# Varying a minibinder against a bacterial phosphotyrosine phosphatase domain

The starting design was a helical, 72-residue minibinder set against a bacterial phosphotyrosine protein phosphatase I domain-containing protein. All structures here were computer models, and the effects on binding were predicted from them, not measured.

Target: MSETVRVLFLCSGNACRSQMAEAFLRHLGGARFEVYSAGSEPTGIHPLTYAVMAESGLDLAGHSSKSLSLFASERFDYIITVCDRARDRCPTFPGDSERIHWRFDDPAETVEGQLPHDRFRRVRDELRERIRLWVAAQQGLARRQAARSV

Starting binder: NLTKKEKGELYLAHFYYKVINNDKPTKESLIEAAKKYNDDEDIIKEFIEAVKDTKDLEEIINKYYDVVEKNQ

Backbone model:
């Protein structure tokens, strides 16, 4: 319980990328992680976010698109921004959070010659892989953090 | 002067930092991340040999941790 890692994913709308990231880390990281997501300008979860995550076997029932202001007084071990706008507008949170930035294309932006489902699938697969690798790499830092608690 | 264990923790911390600051890691970028901040040539040689036929990036990461920890 006291050893769980609290993670907040941020993007602007909390509609696509940060929702995918929340679901993947919760699934791949398991009970050692408490995972949240938020946005600076929440817009609701995109219908294609639900659709492509269901293709990966992940149900977003219980997820919501929500303002980062709901978390303003909470402490996180990691704050991970998934778009440049979120990084530039990320507020200060209490405590000594590690700040991480990963840029992903906005799958909701129309690109000529690309089908919407294909854009969403590509970003989904990139997020899944990035998070899978972060979970693998985080092991050494967890050991270091335990040593520093003195 | 750092102990062997302290050096290993530093190698792993630098490796982690390089991995988290790469949006799209590849096998090549993981090997470079290990080499960038690890001056122990025997550890690096062992790591490269351990992953020569490995394609899964998660397994590559885990093998680096294993090799560093084995040499503590």
């Amino acid at each position: 319980m006291s050893e769980t890692v609290r993670v907040l994913f941020l993007c602007s709308g909390n509609a696509c990328r940060s929702q995918m990231a929340e679901a993947f880390l919760r699934h791949l990281g398991g009970a050692r992680f408490e995972v949240y997501s938020a946005g600076s300008e929440p817009t609701g979860i995109h219908p294609l976010t639900y659709a492509v995550m269901a293709e990966s076997g992940l149900d977003l029932a219980g997820h919501s698109s929500k303002s980062l202001s709901l978390f303003a007084s909470e402490r996180f071990d990691y704050i991970i921004t998934v778009c440049d706008r979120a990084r530039d507008r990320c507020p200060t949170f209490p405590g000594d959070s590690e700040r991480i930035h990963w840029r992903f294309d906005d799958p909701a932006e129309t690109v000529e010659g690309q089908l919407p489902h294909d854009r969403f699938r590509r970003v989904r697969d990139e997020l899944r892989e990035r998070i899978r690798l972060w979970v693998a790499a985080q092991q050494g830092l967890a050991r270091r953090q335990a040593a520093r608690s003195v | 002067n750092l102990t062997k264990k302290e050096k290993g923790e530093l190698y792993l911390a630098h490796f982690y930092y390089k991995v988290i600051n790469n949006d799209k890691p590849t096998k090549e970028s993981l090997i470079e991340a290990a080499k960038k901040y690890n001056d122990d040539e025997d550890i690096i040689k062992e790591f490269i040999e351990a992953v020569k036929d490995t394609k899964d990036l998660e397994e590559i990461i885990n093998k680096y941790y294993d090799v560093v920890e084995k040499n503590q």

Below, residues numbered up to 72 are the binder's, and all higher numbers are the target's.

Binder helices 1 and 4 lay along a target helix. From helix 1, Y16, V19 and I20 covered the patch around W134, A137 and L141. From helix 4, L57 and I61 met L133, as did the loop residue P25. Salt bridges tied D56 and E58 to R132, and E69 to R143.

Each round was compared with the parent, meaning the best design up to that point.

## Round 1: L57I + I61T

Both original helix 4 residues rested on the target's L133, and I61 also touched A136. When introduced into this binder, the pair severely impaired predicted binding.

No reliable pose emerged. Reshaping one hydrophobic side chain and making the other smaller and polar may have spoiled the cover over L133.

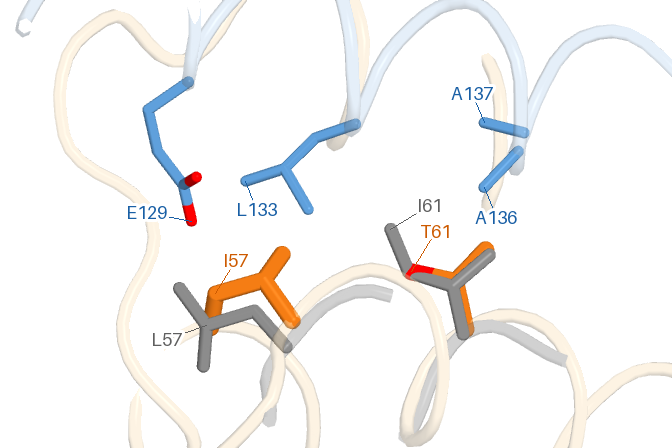
L57I + I61T overlaid on the parent's pose, with old side chains gray, new ones orange, and target residues including L133 and A136 blue. In every panel, a dashed line is a polar contact in that particular model; the text counts only contacts that most of the models share.

## Round 2: Y16W + E58Q

Y16 hydrogen-bonded to the target's W134 and touched A137, Q138 and L141, while E58 paired with R132 and lay against A136. Against the parent, these substitutions were predicted to leave a far poorer binder.

The variant could not be placed with confidence. Tryptophan may have been too bulky, though its effect was not isolated.

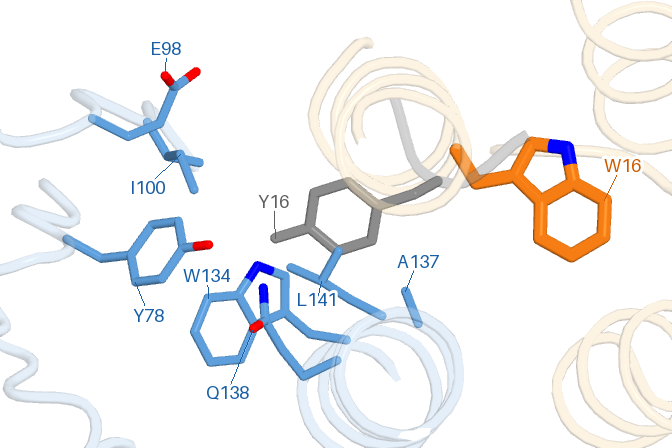
Y16W among target residues W134, A137, Q138 and L141.

## Round 3: Y16F + N21R + E41S

Of these three, only Y16, with its hydrogen bond to W134, had steady target contacts. With all three substitutions applied, binding was expected to be greatly reduced.

There was no dependable pose to inspect. Losing the tyrosine hydroxyl is a plausible cause, but the other changes could have contributed.

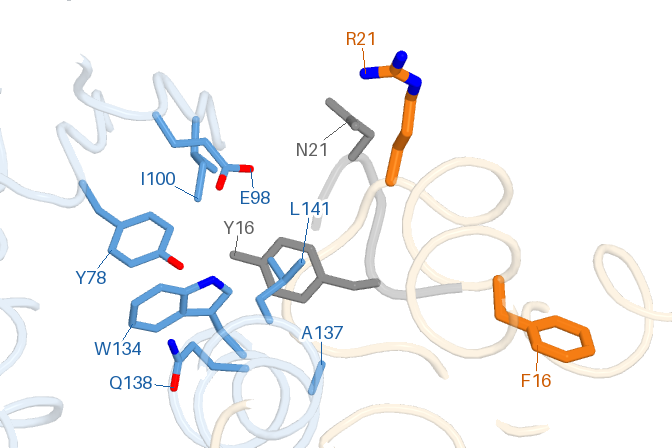
Y16F + N21R overlaid on the parent's pose, near target E98, I100 and W134.

## Round 4: N62F + Y65F + E69D

On helix 4, N62 grazed the target's A136, Y65 touched G140 and hydrogen-bonded to the A137 backbone, and E69 paired with R143. I'd call this trio a heavy loser for predicted binding.

No convincing complex formed in the model. Perhaps the new ring at 62 crowded the interface, or the Y65 hydroxyl was missed.

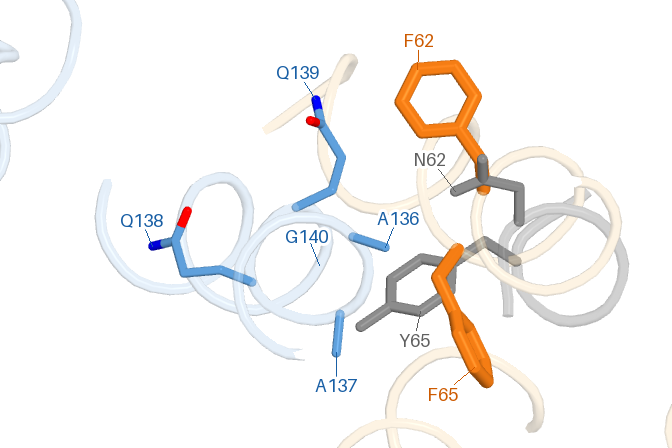
N62F + Y65F overlaid on the parent's pose, beside target A136, A137 and G140.

## Round 5: A13E + N21R

On helix 1, A13 leaned on the target's R144, and N21 had no lasting partner. Introducing the pair greatly improved predicted binding, and this variant became the parent.

E13 formed a salt bridge with R148, and R21 another with E98. Matching opposite charges at two separate points probably anchored the helix, although neither substitution can take the credit alone.

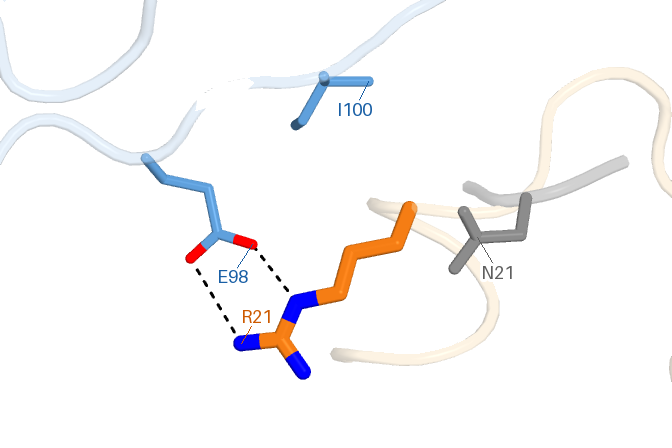
N21R beside target E98 and I100.

## Round 6: E9W + E13W

The E9 backbone hydrogen-bonded to the target's R144, and E13 paired with R148. The two tryptophans were predicted to make a poorer binder than the parent.

W9 lay against R148, but W13 only brushed L141. That packing apparently did not repay the lost salt bridge.

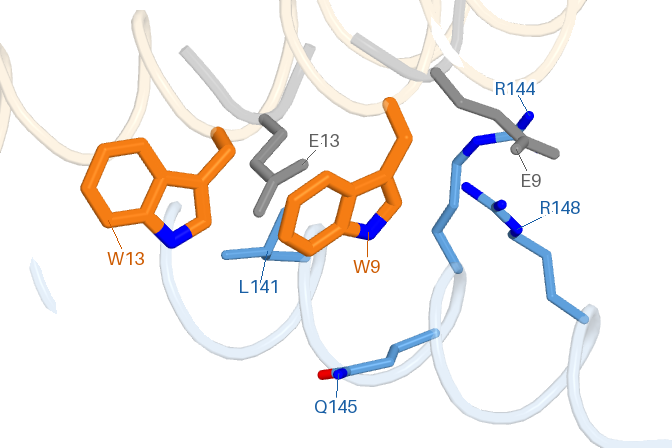
E9W + E13W near target L141, R144 and R148.

## Round 7: L12Q + P25Y + E58D

L12 touched the target's R144, P25 sat against R130 and L133, and E58 met R132 and A136. With these substitutions applied, modelled binding fell sharply.

The pose was uncertain, leaving the cause open. Replacing a compact, rigid proline with tyrosine could have disturbed the loop over L133.

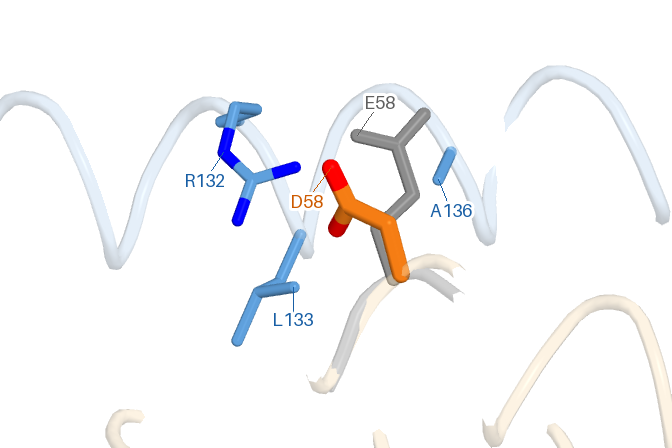
E58D overlaid on the parent's pose, with target R132, L133 and A136.

## Round 8: I20F + N22D

I20 nestled against the target's W134, A137, Q138 and L141, and the N22 backbone hydrogen-bonded to R130. I'd call the pair a loser for predicted binding, by a wide margin.

F20 reached Y78 but no longer touched L141, while D22 kept the backbone bond. The E13 bridge to R148 disappeared, suggesting that the larger ring may have shifted helix 1.

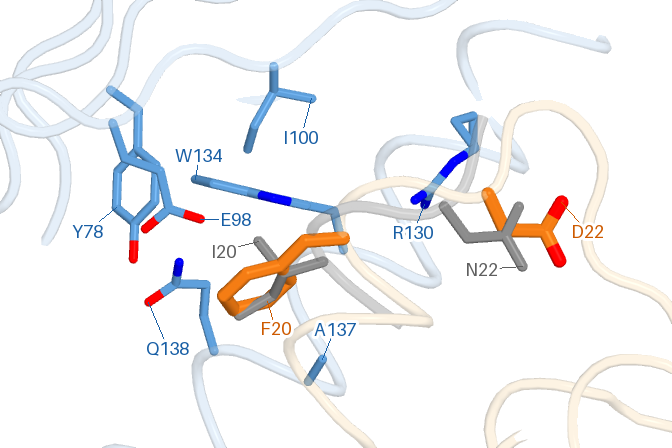
I20F + N22D among target Y78, R130, W134 and A137.

## Round 9: R21H + P25L + D56E

R21 paired with the target's E98, P25 touched R130 and L133, and D56 bridged to R132 near the like-charged E129. Once introduced, these changes badly impaired computed binding.

No trustworthy pose resulted. Histidine, being mostly uncharged, would probably pair poorly with E98, and the loop again lost its proline.

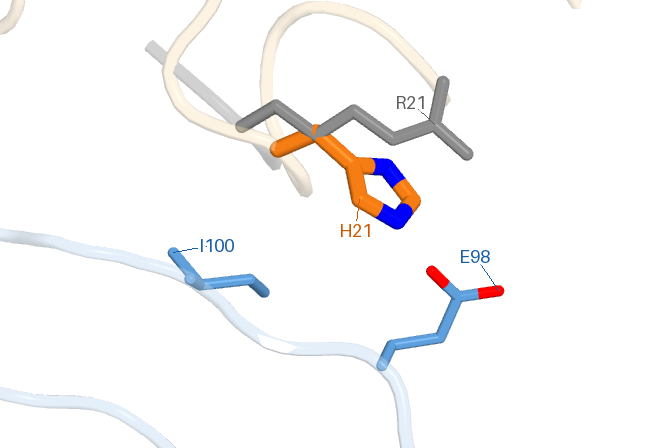
R21H next to target E98 and I100.

## Round 10: R21M + L57V

R21 supplied the salt bridge to the target's E98, and L57 covered L133. Relative to the parent, the variant was predicted to be a much poorer binder.

Its placement was unresolved. Methionine cannot form a salt bridge and valine has less reach than leucine, so either could have been responsible.

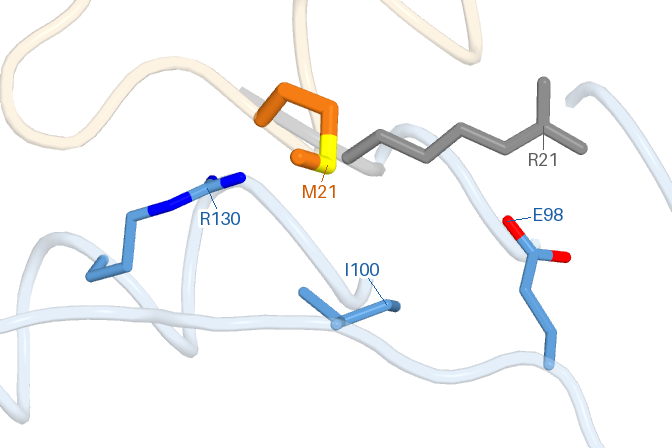
R21M with target E98, I100 and R130.

## Round 11: E9N + N22E + D23E

Through their backbones, E9 hydrogen-bonded to the target's R144, and N22 and D23 to R130. D23 also bonded to the R103 backbone. With the trio applied, predicted binding was enhanced, and all three were carried forward.

N9 rested on R144, E22 kept its backbone bond, and E23 lay against W102 and R103 while retaining the bond to R103. Y16 gained hydrogen bonds to Y78 and Q138. The longer side chain at 23 may have helped, as may these indirect changes.

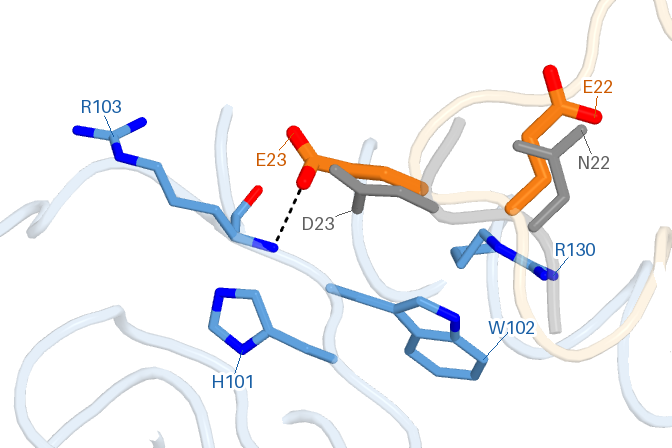
N22E + D23E beside target W102, R103 and R130.

## Round 12: Y17K + E22M

Y17 touched the target's E98, and E22 held R130 through its backbone. I'd call this pair a winner for predicted binding, and it became the parent.

K17 settled against L141, and the M22 backbone bonded to both W102 and R130. Lysine's long carbon chain can suit a leucine neighbour, while methionine may have helped indirectly by reseating the loop.

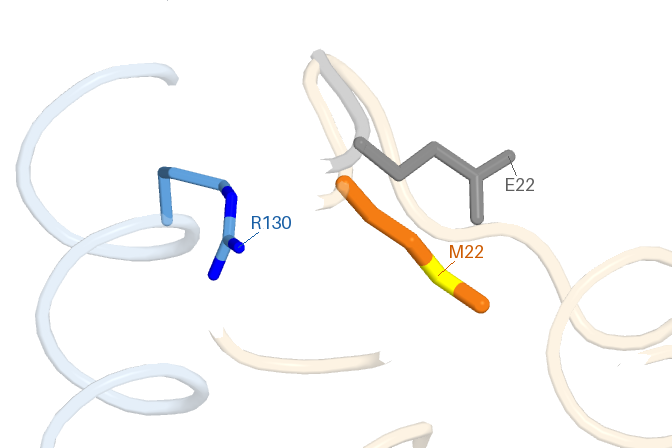
E22M beside target R130.

## Round 13: I20V + E58I

I20 filled the target patch formed by Y78, W134, A137, Q138 and L141, while E58 bridged to R132 and touched A136. Introduced together, the substitutions had essentially no effect on predicted binding, so the parent stayed.

V20 kept Y78, W134 and Q138, and I58 lay against R132, L133 and A136. Both salt bridges to R132 vanished, so added hydrophobic contact may have compensated.

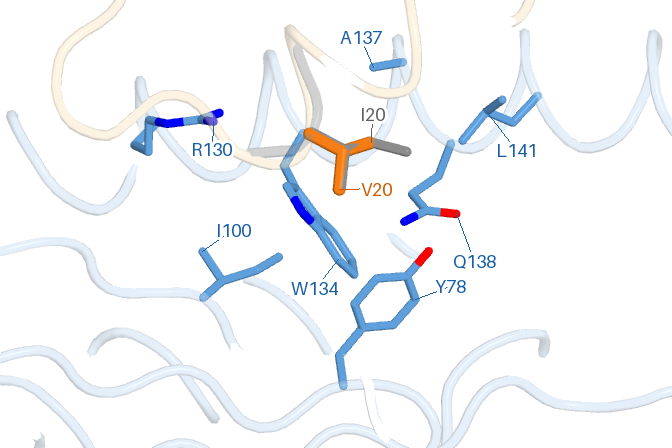
I20V among target Y78, W134, Q138 and L141.

## Round 14: Y16F + R21K

Y16 touched the target's A137, G140, L141 and R144. R21 paired with E98 and hydrogen-bonded to the R99 backbone. Against the parent, the pair was predicted to leave a poorer binder.

F16 met A137, Q138 and L141. K21 kept the salt bridge but not the R99 bond, and E13 lost R148. Arginine's extra hydrogen-bonding capacity, tyrosine's hydroxyl, or both probably mattered.

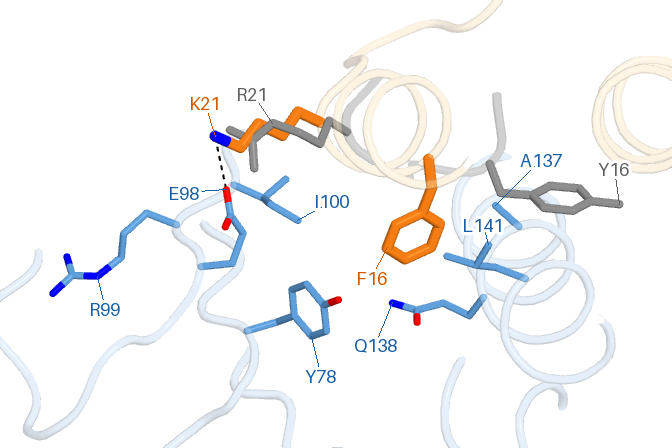
Y16F + R21K near target E98, R99, A137 and L141.

## Round 15: I20L + E23K

I20 occupied the target's W134 patch, and E23 lay along W102 and R103. With both substitutions applied, binding was expected to be roughly maintained, and neither was kept.

L20 reproduced isoleucine's contacts, while K23 touched only W102. Leucine seemed a workable fit, and a negative charge at 23 appeared dispensable.

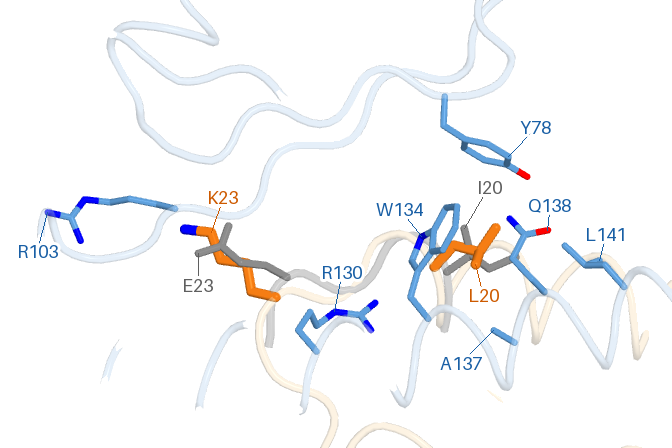
I20L + E23K with target Y78, R103, R130 and W134.

## Round 16: E23D + E69P

E23 contacted the target's W102 and R103, and E69 now paired with R144. I'd call the combination neutral for predicted binding, so the parent was retained.

D23 touched W102 and hydrogen-bonded to the R103 backbone, while P69 made no lasting contact. Proline may have been tolerated because it sat so near the chain's end, with little helix left to disrupt.

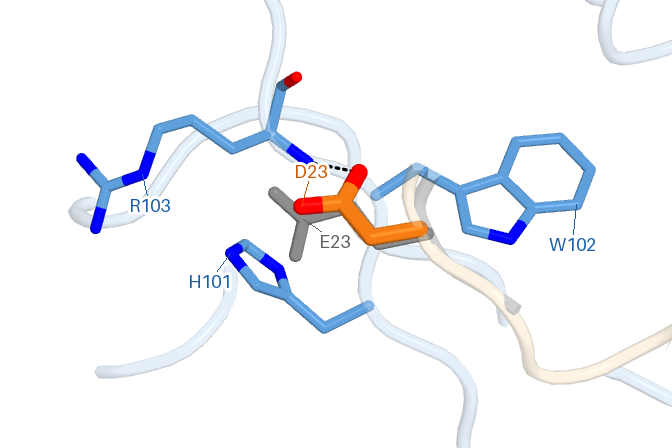
E23D beside target H101, W102 and R103.

## The best design

The round 12 variant ranked best, with far better predicted binding than the start and a confidently modelled interface. It carried E9N + A13E + Y17K + N21R + N22M + D23E.

Final binder: NLTKKEKGNLYLEHFYKKVIRMEKPTKESLIEAAKKYNDDEDIIKEFIEAVKDTKDLEEIINKYYDVVEKNQ

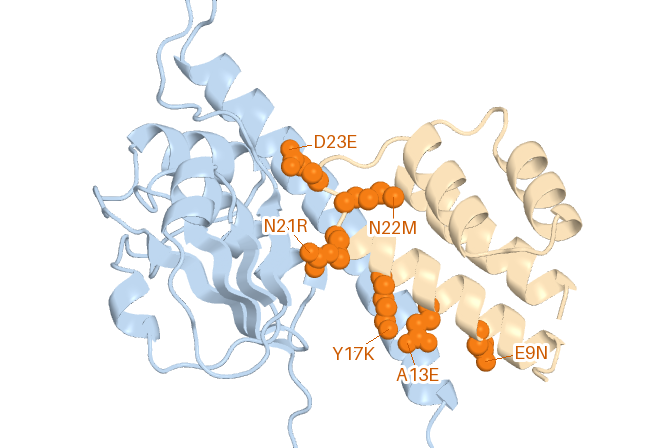
The final complex, with the target pale blue, the binder pale orange and the side chains that differ from the start as orange spheres.

## What this target wants from a binder

The predictions favored a hydrophobic centre flanked by matched charges, though substitutions always came in groups, so each preference is an inference. On binder helix 1, that meant tyrosine at 16 against A137 and L141, and an aliphatic residue at 20 (isoleucine, leucine or valine) against W134. On either side, glutamate at 13 suited R148, and arginine at 21 suited E98 and the R99 backbone.

The target's L133 was best covered by P25, L57 and I61, and every variant that changed any of them fared far worse. There was more freedom at binder position 22, which made its contacts through the backbone, and at 23, which accepted either charge. The salt bridges from 58 and 69 also appeared expendable.

The predictions argued against aromatic bulk at 20, tryptophans at 9, 13 or 16, replacing Y16 or R21 even conservatively, and smaller or polar side chains over L133.